# Substitutions in an antibody Fv against RibT

The target, RibT from Lactobacillaceae: MLLKYRTDYEKVAMGLLSFVPTLKKIDRLQAELQWYQESDQRQLLLWKDLNQDFSGIVGVEFRPGFVIVELIALTPAVRDTNQTTTILDELADMYPDDKLMGTLATTKVIAKWERAHDGK

The starting Fv: VH: EVQLVQSGAEVKKPGSSVKVSCKASGGTFSNVYISWVRQAPGQGLEWMGVISLSNGRANYAQKFQGRVTITADESTSTAYMELSSLRSEDTAVYYCARTDAVSGGYSLLAYWGQGTLVTVSS VL: NFMLTQPHSVSESPGKTVTISCTRSSGSIDDYWVQWYQQRPGSAPTTVIYDDDKRPSGVPDRFSGSIDSSSNSASLTISGLKTEDEADYYCQSHDGFPPYLVFGGGTKLTVL

Predicted structure:
């Protein structure tokens, strides 16, 4: 289940983002959070698994007609599962009037998700 | 047609900086990525970093972190790469390259500039 | 970070087939696009394969790309070799986040 970031999630969000190797340093984590907070067109979303544990985080940017998926990070516990597809399904349901779009980092993951869901 | 035209060759002394420009013409300058790639004489291609023209965010290869700055000016359709604290091993041809927003996704360097030779010598 | 490993050189006769490998050191090759570039001396690289196996307009169909998930590698195959195919060939891929590109070390193709 995807939940919109709130400031009371800061420690959890930093923990999830720290699974991105380039964000392990505290100054990098704080800069990443600040980048999403600098615009109302950017959103972090935390993902709860079936056990109600925060096990993923998704960063997005909104453009007219699109939700741009900037990053997806999963904990090691769920990383080797097919939870990326589940997260993208939930994201699409949250923004039903927009198309998901990839970035340089997420382009193939989004393309594979779209191929599996074309015709819906 | 998309074209990338780079600034001319430069000769620099060790310890100085160089700033190479890359002017785009044709196509859209926004919603794409500009990468900088260098090639030392007789060596392979080496990615230096990238800038997103949709949000201005840059990312750099670890090797160049702290020495390279990549910027863009949408009003002039120009990207810039500045490399500081130059050494003789920075002698290379420096390319800018652009993604094709229509095909190849964002990971394909579809369009390349002509290259800029930077020579670092004492 | 990850590496892409290519053979340093390959050679083959005109009319024959050559395959150039590109092996990814970490992360699954299935999750990230592989591009292939051709470069002749004094020129910028040009695309011969993009998105694993697609050819740009103007690239002959004797150029093909493929992915082998079990070896975590990509391949560029050139059939019906011509002398104009003599060039350096680079594979390129990317990572998830932040955006990060990597080139293979390059393969010098000699057509003898």
């Amino acid at each position: 289940m995807l939940l919109k970031y709130r400031t009371d999630y800061e420690k959890v969000a930093m923990g999830l983002l720290s699974f991105v190797p380039t964000l392990k340093k505290i100054d990098r984590l704080q800069a990443e959070l600040q980048w999403y907070q600098e615009s109302d067109q950017r959103q972090l979303l935390l993902w709860k698994d079936l056990n109600q544990d925060f096990s993923g985080i998704v960063g997005v940017e909104f453009r007219p007609g699109f939700v741009i998926v900037e990053l997806i990070a999963l904990t090691p516990a769920v990383r080797d599962t097919n939870q990326t597809t589940t997260i993208l399904d939930e994201l699409a349901d949250m923004y039903p009037d927009d198309k998901l779009m990839g970035t340089l980092a997420t382009t193939k993951v989004i393309a594979k998700w779209e191929r599996a869901h074309d015709g819906k | 047609e998309v074209q990338l035209v780079q600034s001319g060759a430069e000769v620099k002394k060790p310890g100085s900086s160089v700033k190479v420009s890359c002017k785009a013409s044709g196509g859209t300058f926004s919603n794409v990525y500009i990468s900088w790639v260098r090639q030392a004489p007789g060596q392979g291609l080496e990615w230096m970093g990238v800038i997103s023209l949709s949000n201005g965010r840059a990312n750099y290869a670890q090797k160049f972190q702290g020495r390279v700055t990549i910027t863009a000016d949408e009003s002039t359709s120009t990207a810039y790469m500045e490399l500081s604290s130059l050494r003789s091993e920075d002698t290379a041809v420096y390319y800018c390259a652009r993604t094709d927003a229509v095909s190849g996704g964002y990971s394909l360097l579809a369009y390349w500039g002509q290259g800029t030779l930077v020579t670092v010598s004492s | 970070n990850f590496m892409l490993t290519q053979p340093h050189s390959v050679s083959e006769s005109p009319g024959k087939t050559v395959t150039i490998s590109c092996t990814r050191s970490s992360g699954s090759i299935d999750d990230y696009w592989v591009q292939w570039y051709q470069q002749r001396p004094g020129s910028a690289p040009t695309t011969v394969i993009y998105d694993d196996d697609k050819r740009p307009s103007g690239v002959p169909d004797r150029f093909s790309g493929s992915i082998d998930s079990s070896s975590n590698s990509a391949s560029l195959t050139i059939s019906g070799l011509k002398t104009e195919d003599e060039a350096d060939y680079y594979c390129q891929s990317h990572d998830g986040f932040p955006p990060y590109l990597v080139f293979g070390g390059g393969t010098k193709l000699t057509v003898l």

The site centres on RibT's G102–A105 loop, with hydrophobic L104. One flank is a helix bearing T107, K108 and K112; the other mixes acidic E32 and E61 with nonpolar V20, L23, W35 and L71.

Binder residues are marked HC (heavy chain) or LC (light chain), and unmarked residues are RibT's. Numbering is sequential along each chain. All structures and effects on binding come from a computer model's assessment of the interface, not from measurement.

## LC D31S and LC F97S

LC D31 forms a salt bridge with K112, and LC F97 rests against V20, L23, E32 and L71. How does a variant with two serines rank against the starting design?

Below it in predicted binding, with no reliable placement on RibT. Losing the charge, the ring or both could be responsible.

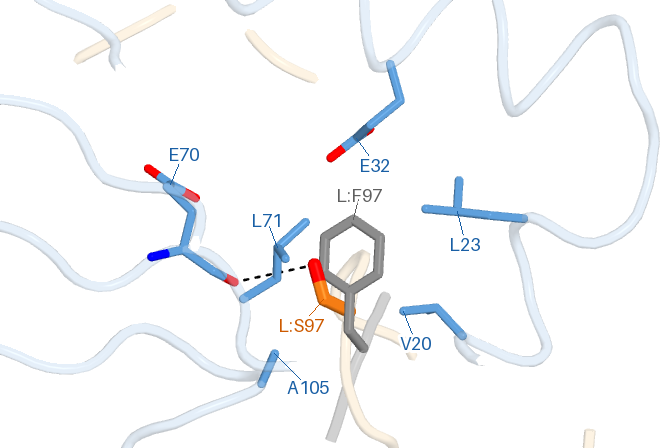
LC F97S near V20, L23, E32 and L71, with the old side chain gray, the new orange and RibT residues blue. The close-ups each come from a single predicted structure, whose polar contacts are dashed; the discussion ignores those that don't recur across predictions.

## HC Y106A, LC D31Y and LC D52P

HC Y106 covers G102–L104, while LC D31 and LC D52 pair with K112 and K108. Would these substitutions hurt binding?

Yes, they are predicted to hurt badly. The docking becomes uncertain, plausibly because a ring and two salt bridges disappear together.

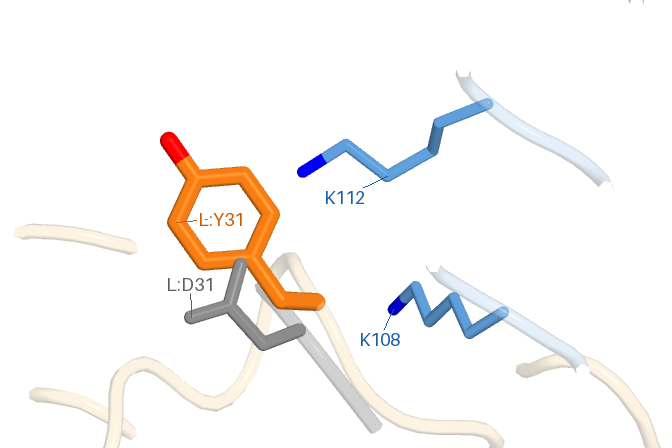
LC D31Y beside K108 and K112, overlaid on the earlier pose.

## LC D31S and LC D95S

LC D31 pairs with K112, whereas LC D95 only grazes L104 and A105. Is binding lost with serine at both?

Yes, predicted binding declines sharply, and no dependable complex emerges. Removing two negative charges may weaken attraction to the lysine-bearing helix.

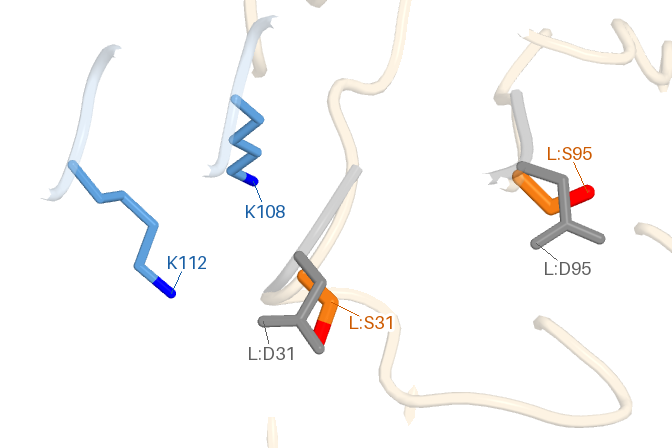
LC D31S and LC D95S with K108 and K112, in the earlier pose.

## LC D30S, LC D95T and LC F97M

LC D30 hydrogen-bonds through its backbone to K108 and K112, LC D95 skims the central loop, and LC F97 meets the V20 patch. Is this variant an improvement?

No, it is a large predicted step backward, with an unresolved binding position. Flexible methionine may replace the ring poorly, though its effect is not isolated.

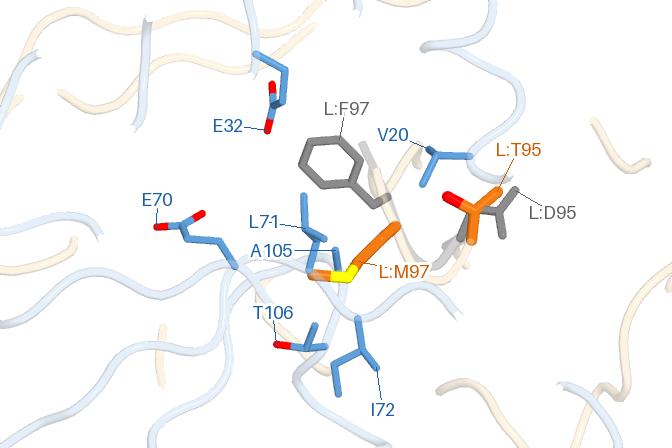
LC F97M and LC D95T with V20, L71 and A105, in the earlier pose.

## HC R57K, LC D31S and LC V34L

HC R57 pairs with E32 and lies against W35, LC D31 pairs with K112, and framework LC V34 has no lasting contact. Tighter or looser after these substitutions?

Much looser, the model predicts, without settling on an arrangement. Lysine keeps the charge but lacks arginine's flat tip; equally, every variant so far that replaces LC D31 fares worse.

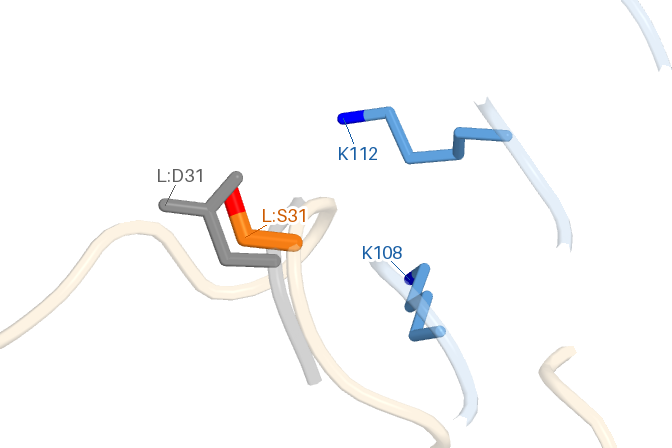
LC D31S near K108 and K112, overlaid on the earlier pose.

## LC W33Q, LC F97N and LC P99Y

LC W33 hydrogen-bonds to T107 and leans on its helix, LC F97 covers the V20 patch, and LC P99 touches L104. Where does this variant rank?

Far below the running best in predicted binding. Its contacts are uncertain, but exchanging two aromatics for amides probably sacrifices hydrophobic packing.

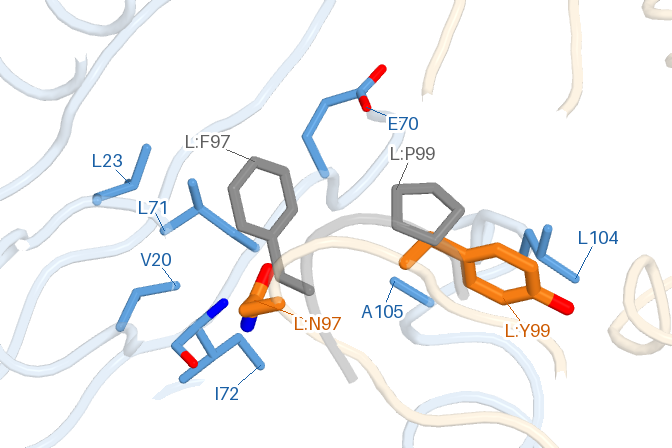
LC F97N and LC P99Y with V20, L71 and L104, in the earlier pose.

## LC P99V

LC P99, in CDR-L3, sits against L104. Would valine hurt binding?

No, it is predicted to help greatly, making this the running best. LC V99 reaches both L104 and A105, and LC H94 gains contact with A105, although HC Y106 loses its packing against L104 and LC W33 its hydrogen bond to T107. Valine may stay suitably nonpolar while freeing the backbone from proline's constraint.

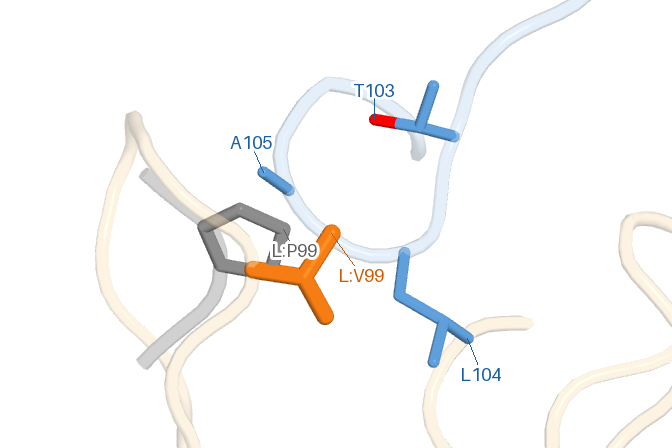
LC P99V beside T103, L104 and A105.

## HC N55S and LC V99P

HC N55 hydrogen-bonds to E61, and LC V99 contacts L104 and A105. Is binding lost with serine and the original proline?

Yes, computed binding falls steeply. The shorter HC S55 only brushes E61 and R63, and LC P99 misses A105, despite new HC contacts with L104 and T107. Undoing the valine could explain the fall, so serine's share is unclear.

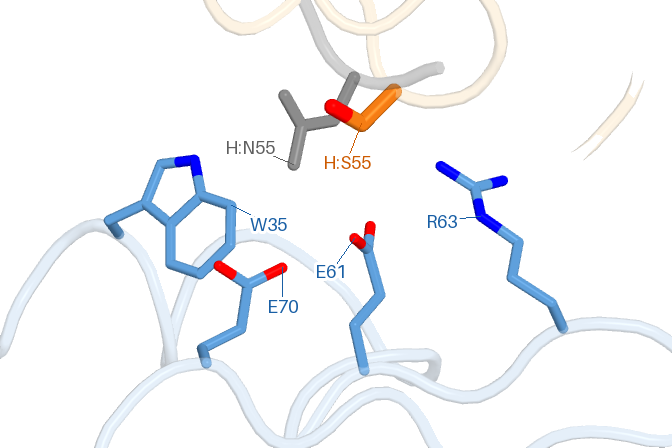
HC N55S near W35, E61 and R63.

## HC R57Y, HC Y106R and LC D31L

HC R57 engages E32 and W35, HC Y106 now meets T107, and LC D31 scarcely reaches K108 and K112. Does this variant improve on the running best?

No, it is a major predicted setback, with no trustworthy docking. It removes E32's charged partner and adds positive charge near the basic helix, either of which may matter.

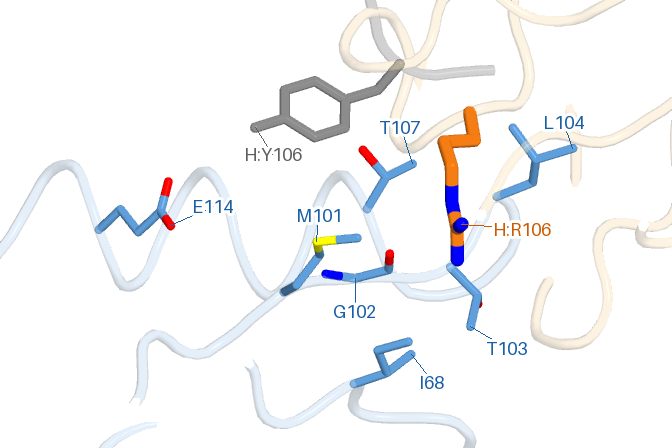
HC Y106R near G102–L104 and T107, overlaid on the earlier pose.

## HC R57H

HC R57, in CDR-H2, bridges to E32 while resting on W35. Tighter or looser with histidine?

Far looser by prediction, and the Fv cannot be placed reliably. Shorter and mostly neutral, histidine probably cannot sustain the salt bridge.

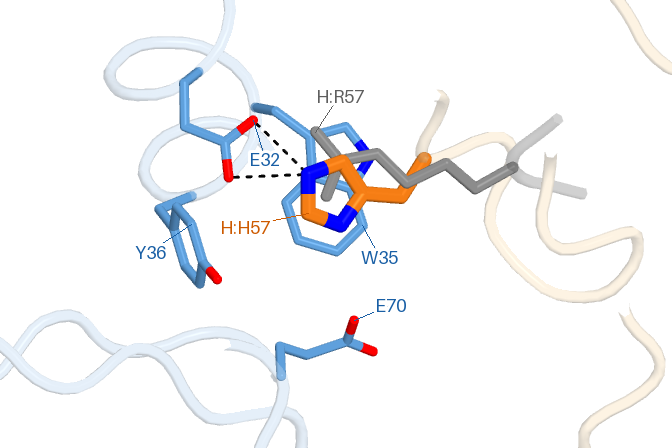
HC R57H beside E32 and W35.

## HC L108Y, LC W33F and LC F97Y

HC L108 has no stable contact, LC W33 lies against T107 and K108, and LC F97 occupies the V20 patch, its backbone bonded to T22. How does this variant rank?

Above the running best in predicted binding, so all three substitutions carry forward. LC Y97 keeps the old contacts, adds E70 and hydrogen-bonds to E32. LC F33 touches T107, K108 and A111, while HC Y108 still makes no consistent contact. Tyrosine plausibly suits a greasy patch with an acidic rim, but the credit cannot be divided.

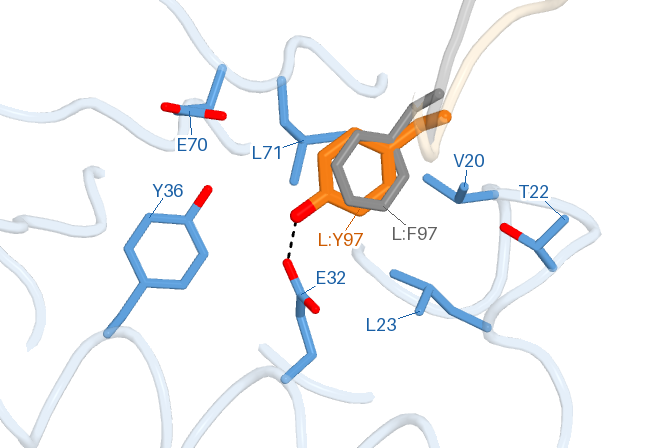
LC F97Y among V20, L23, E32, Y36 and L71.

## HC R57G

HC R57 still holds E32 and W35. Would glycine hurt binding?

Yes, the predicted harm is large. HC G57 keeps neither contact, and a regained hydrogen bond from LC H94 to the L104 backbone apparently cannot compensate for the missing side chain.

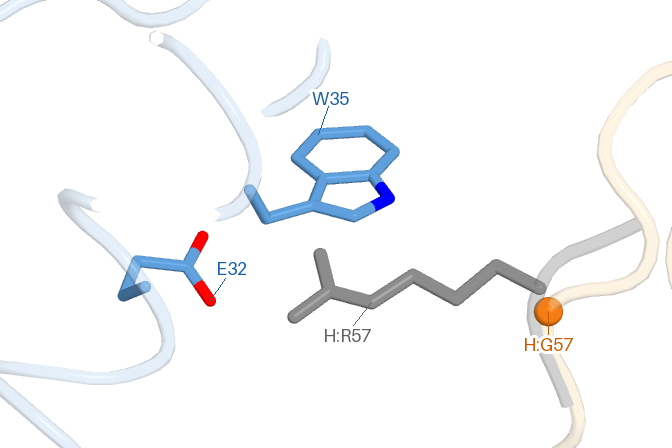
HC R57G beside E32 and W35.

## LC D52F

LC D52, in CDR-L2, forms a salt bridge with K108. Is binding lost with phenylalanine?

Yes, modelled binding drops heavily, leaving no convincing complex. A bulky, neutral ring probably deprives K108 of a countercharge and may crowd it.

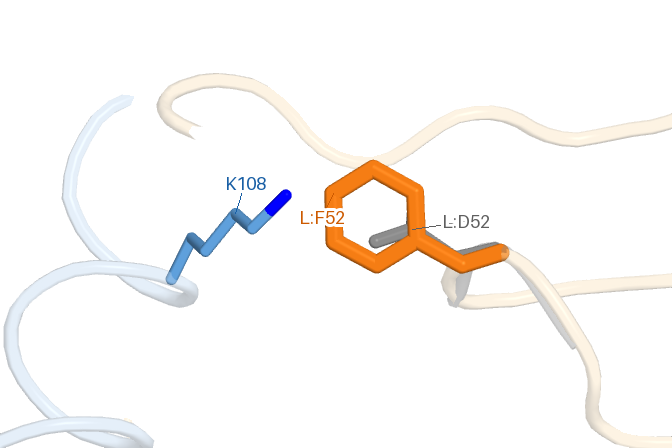
LC D52F beside K108, overlaid on the earlier pose.

## HC R57T

HC R57 offers charge to E32 and a broad surface to W35. Is threonine an improvement?

No, it is a predicted step backward. HC T57 loses E32 and only grazes W35. As with histidine and glycine, reach and charge seem to be what is missing.

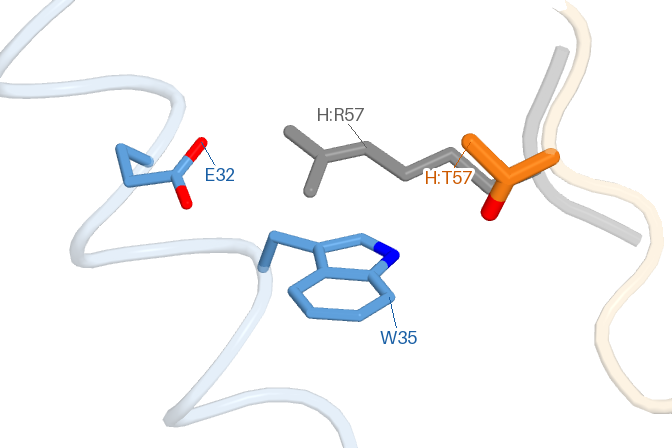
HC R57T beside E32 and W35.

## HC A101L and HC Y106S

In CDR-H3, HC A101 makes no persistent contact, and HC Y106 now just skims L104 and T107. Tighter or looser with leucine and serine?

Tighter, by prediction, and this becomes the running best. HC L101 presses against T103, L104 and T107, while HC S106 brushes T107. HC N31 gains contact with M101 and a hydrogen bond to the G102 backbone, and HC Y33 reaches T103. Leucine may fill a gap while serine makes room, though neither is tested alone.

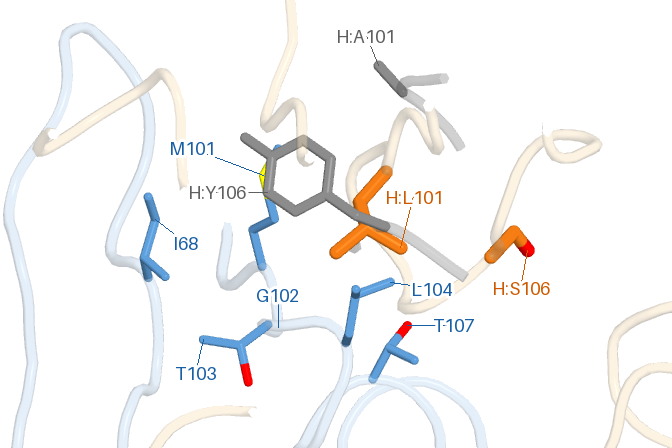
HC A101L and HC Y106S with M101–L104 and T107.

## HC S103R and LC Y32F

HC S103 touches F66 and K99, and LC Y32 rests on A105. How does this variant rank?

Below the running best in computed binding. HC R103 adds a salt bridge with E114, but LC F32 hardly touches A105, HC Y33 loses T103, and HC L101 and HC G105 lose their holds on T107. The new charge pair may come at the expense of the central fit.

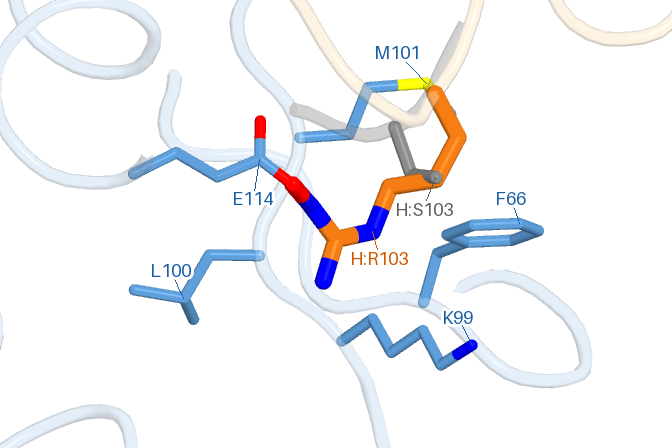
HC S103R near F66, K99 and E114.

## HC L101Y and LC F33L

HC L101 contacts T103, L104 and T107, while LC F33 spans T107, K108 and A111. Would tyrosine and leucine hurt binding?

Yes, severely, the model predicts. HC Y101 hydrogen-bonds to the G102 and T103 backbone, but HC N31 loses M101 and G102, and LC L33 retains only K108. Tyrosine may displace its neighbours while leucine covers too little helix; either could dominate.

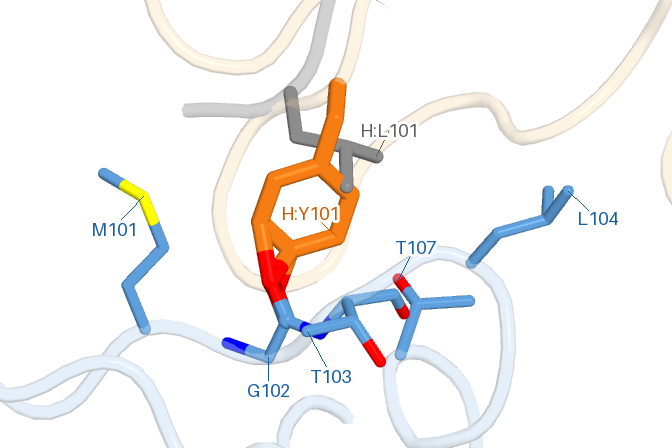
HC L101Y beside M101–L104 and T107.

## What does RibT want from a binder?

The best design overall: VH: EVQLVQSGAEVKKPGSSVKVSCKASGGTFSNVYISWVRQAPGQGLEWMGVISLSNGRANYAQKFQGRVTITADESTSTAYMELSSLRSEDTAVYYCARTDLVSGGSSYLAYWGQGTLVTVSS VL: NFMLTQPHSVSESPGKTVTISCTRSSGSIDDYFVQWYQQRPGSAPTTVIYDDDKRPSGVPDRFSGSIDSSSNSASLTISGLKTEDEADYYCQSHDGYPVYLVFGGGTKLTVL

It carries HC A101L, HC Y106S, HC L108Y, LC W33F, LC F97Y and LC P99V. Its predicted binding is far better than the starting design's, and its interface is confidently modelled.

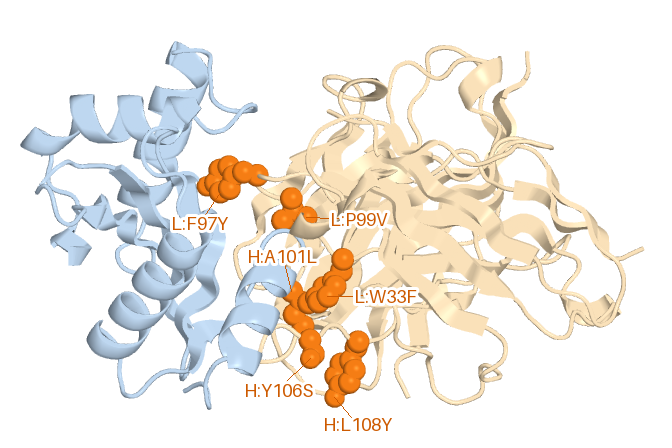
The final complex, with RibT pale blue, the Fv pale orange and substituted side chains as orange spheres.

The predictions favor nonpolar packing around L104: valine at LC 99, the only gain isolated to one substitution, and leucine at HC 101, alongside HC Y33 and LC H94. On the flanks they favor complementary charges, with arginine at HC 57 for E32 and aspartate at LC 52 for K108. Less directly, combined substitutions support phenylalanine at LC 33 against the helix and tyrosine at LC 97, which in the final model covers the V20 patch and hydrogen-bonds to E32 and Y36.

The predictions argue against shortening HC R57, putting a bulky neutral residue at LC 52 or restoring proline at LC 99. More tentatively, they discourage stripping the CDR-L1 aspartates or the rings at LC 33 and LC 97, and adding polar bonds at the cost of packing against T103 and T107.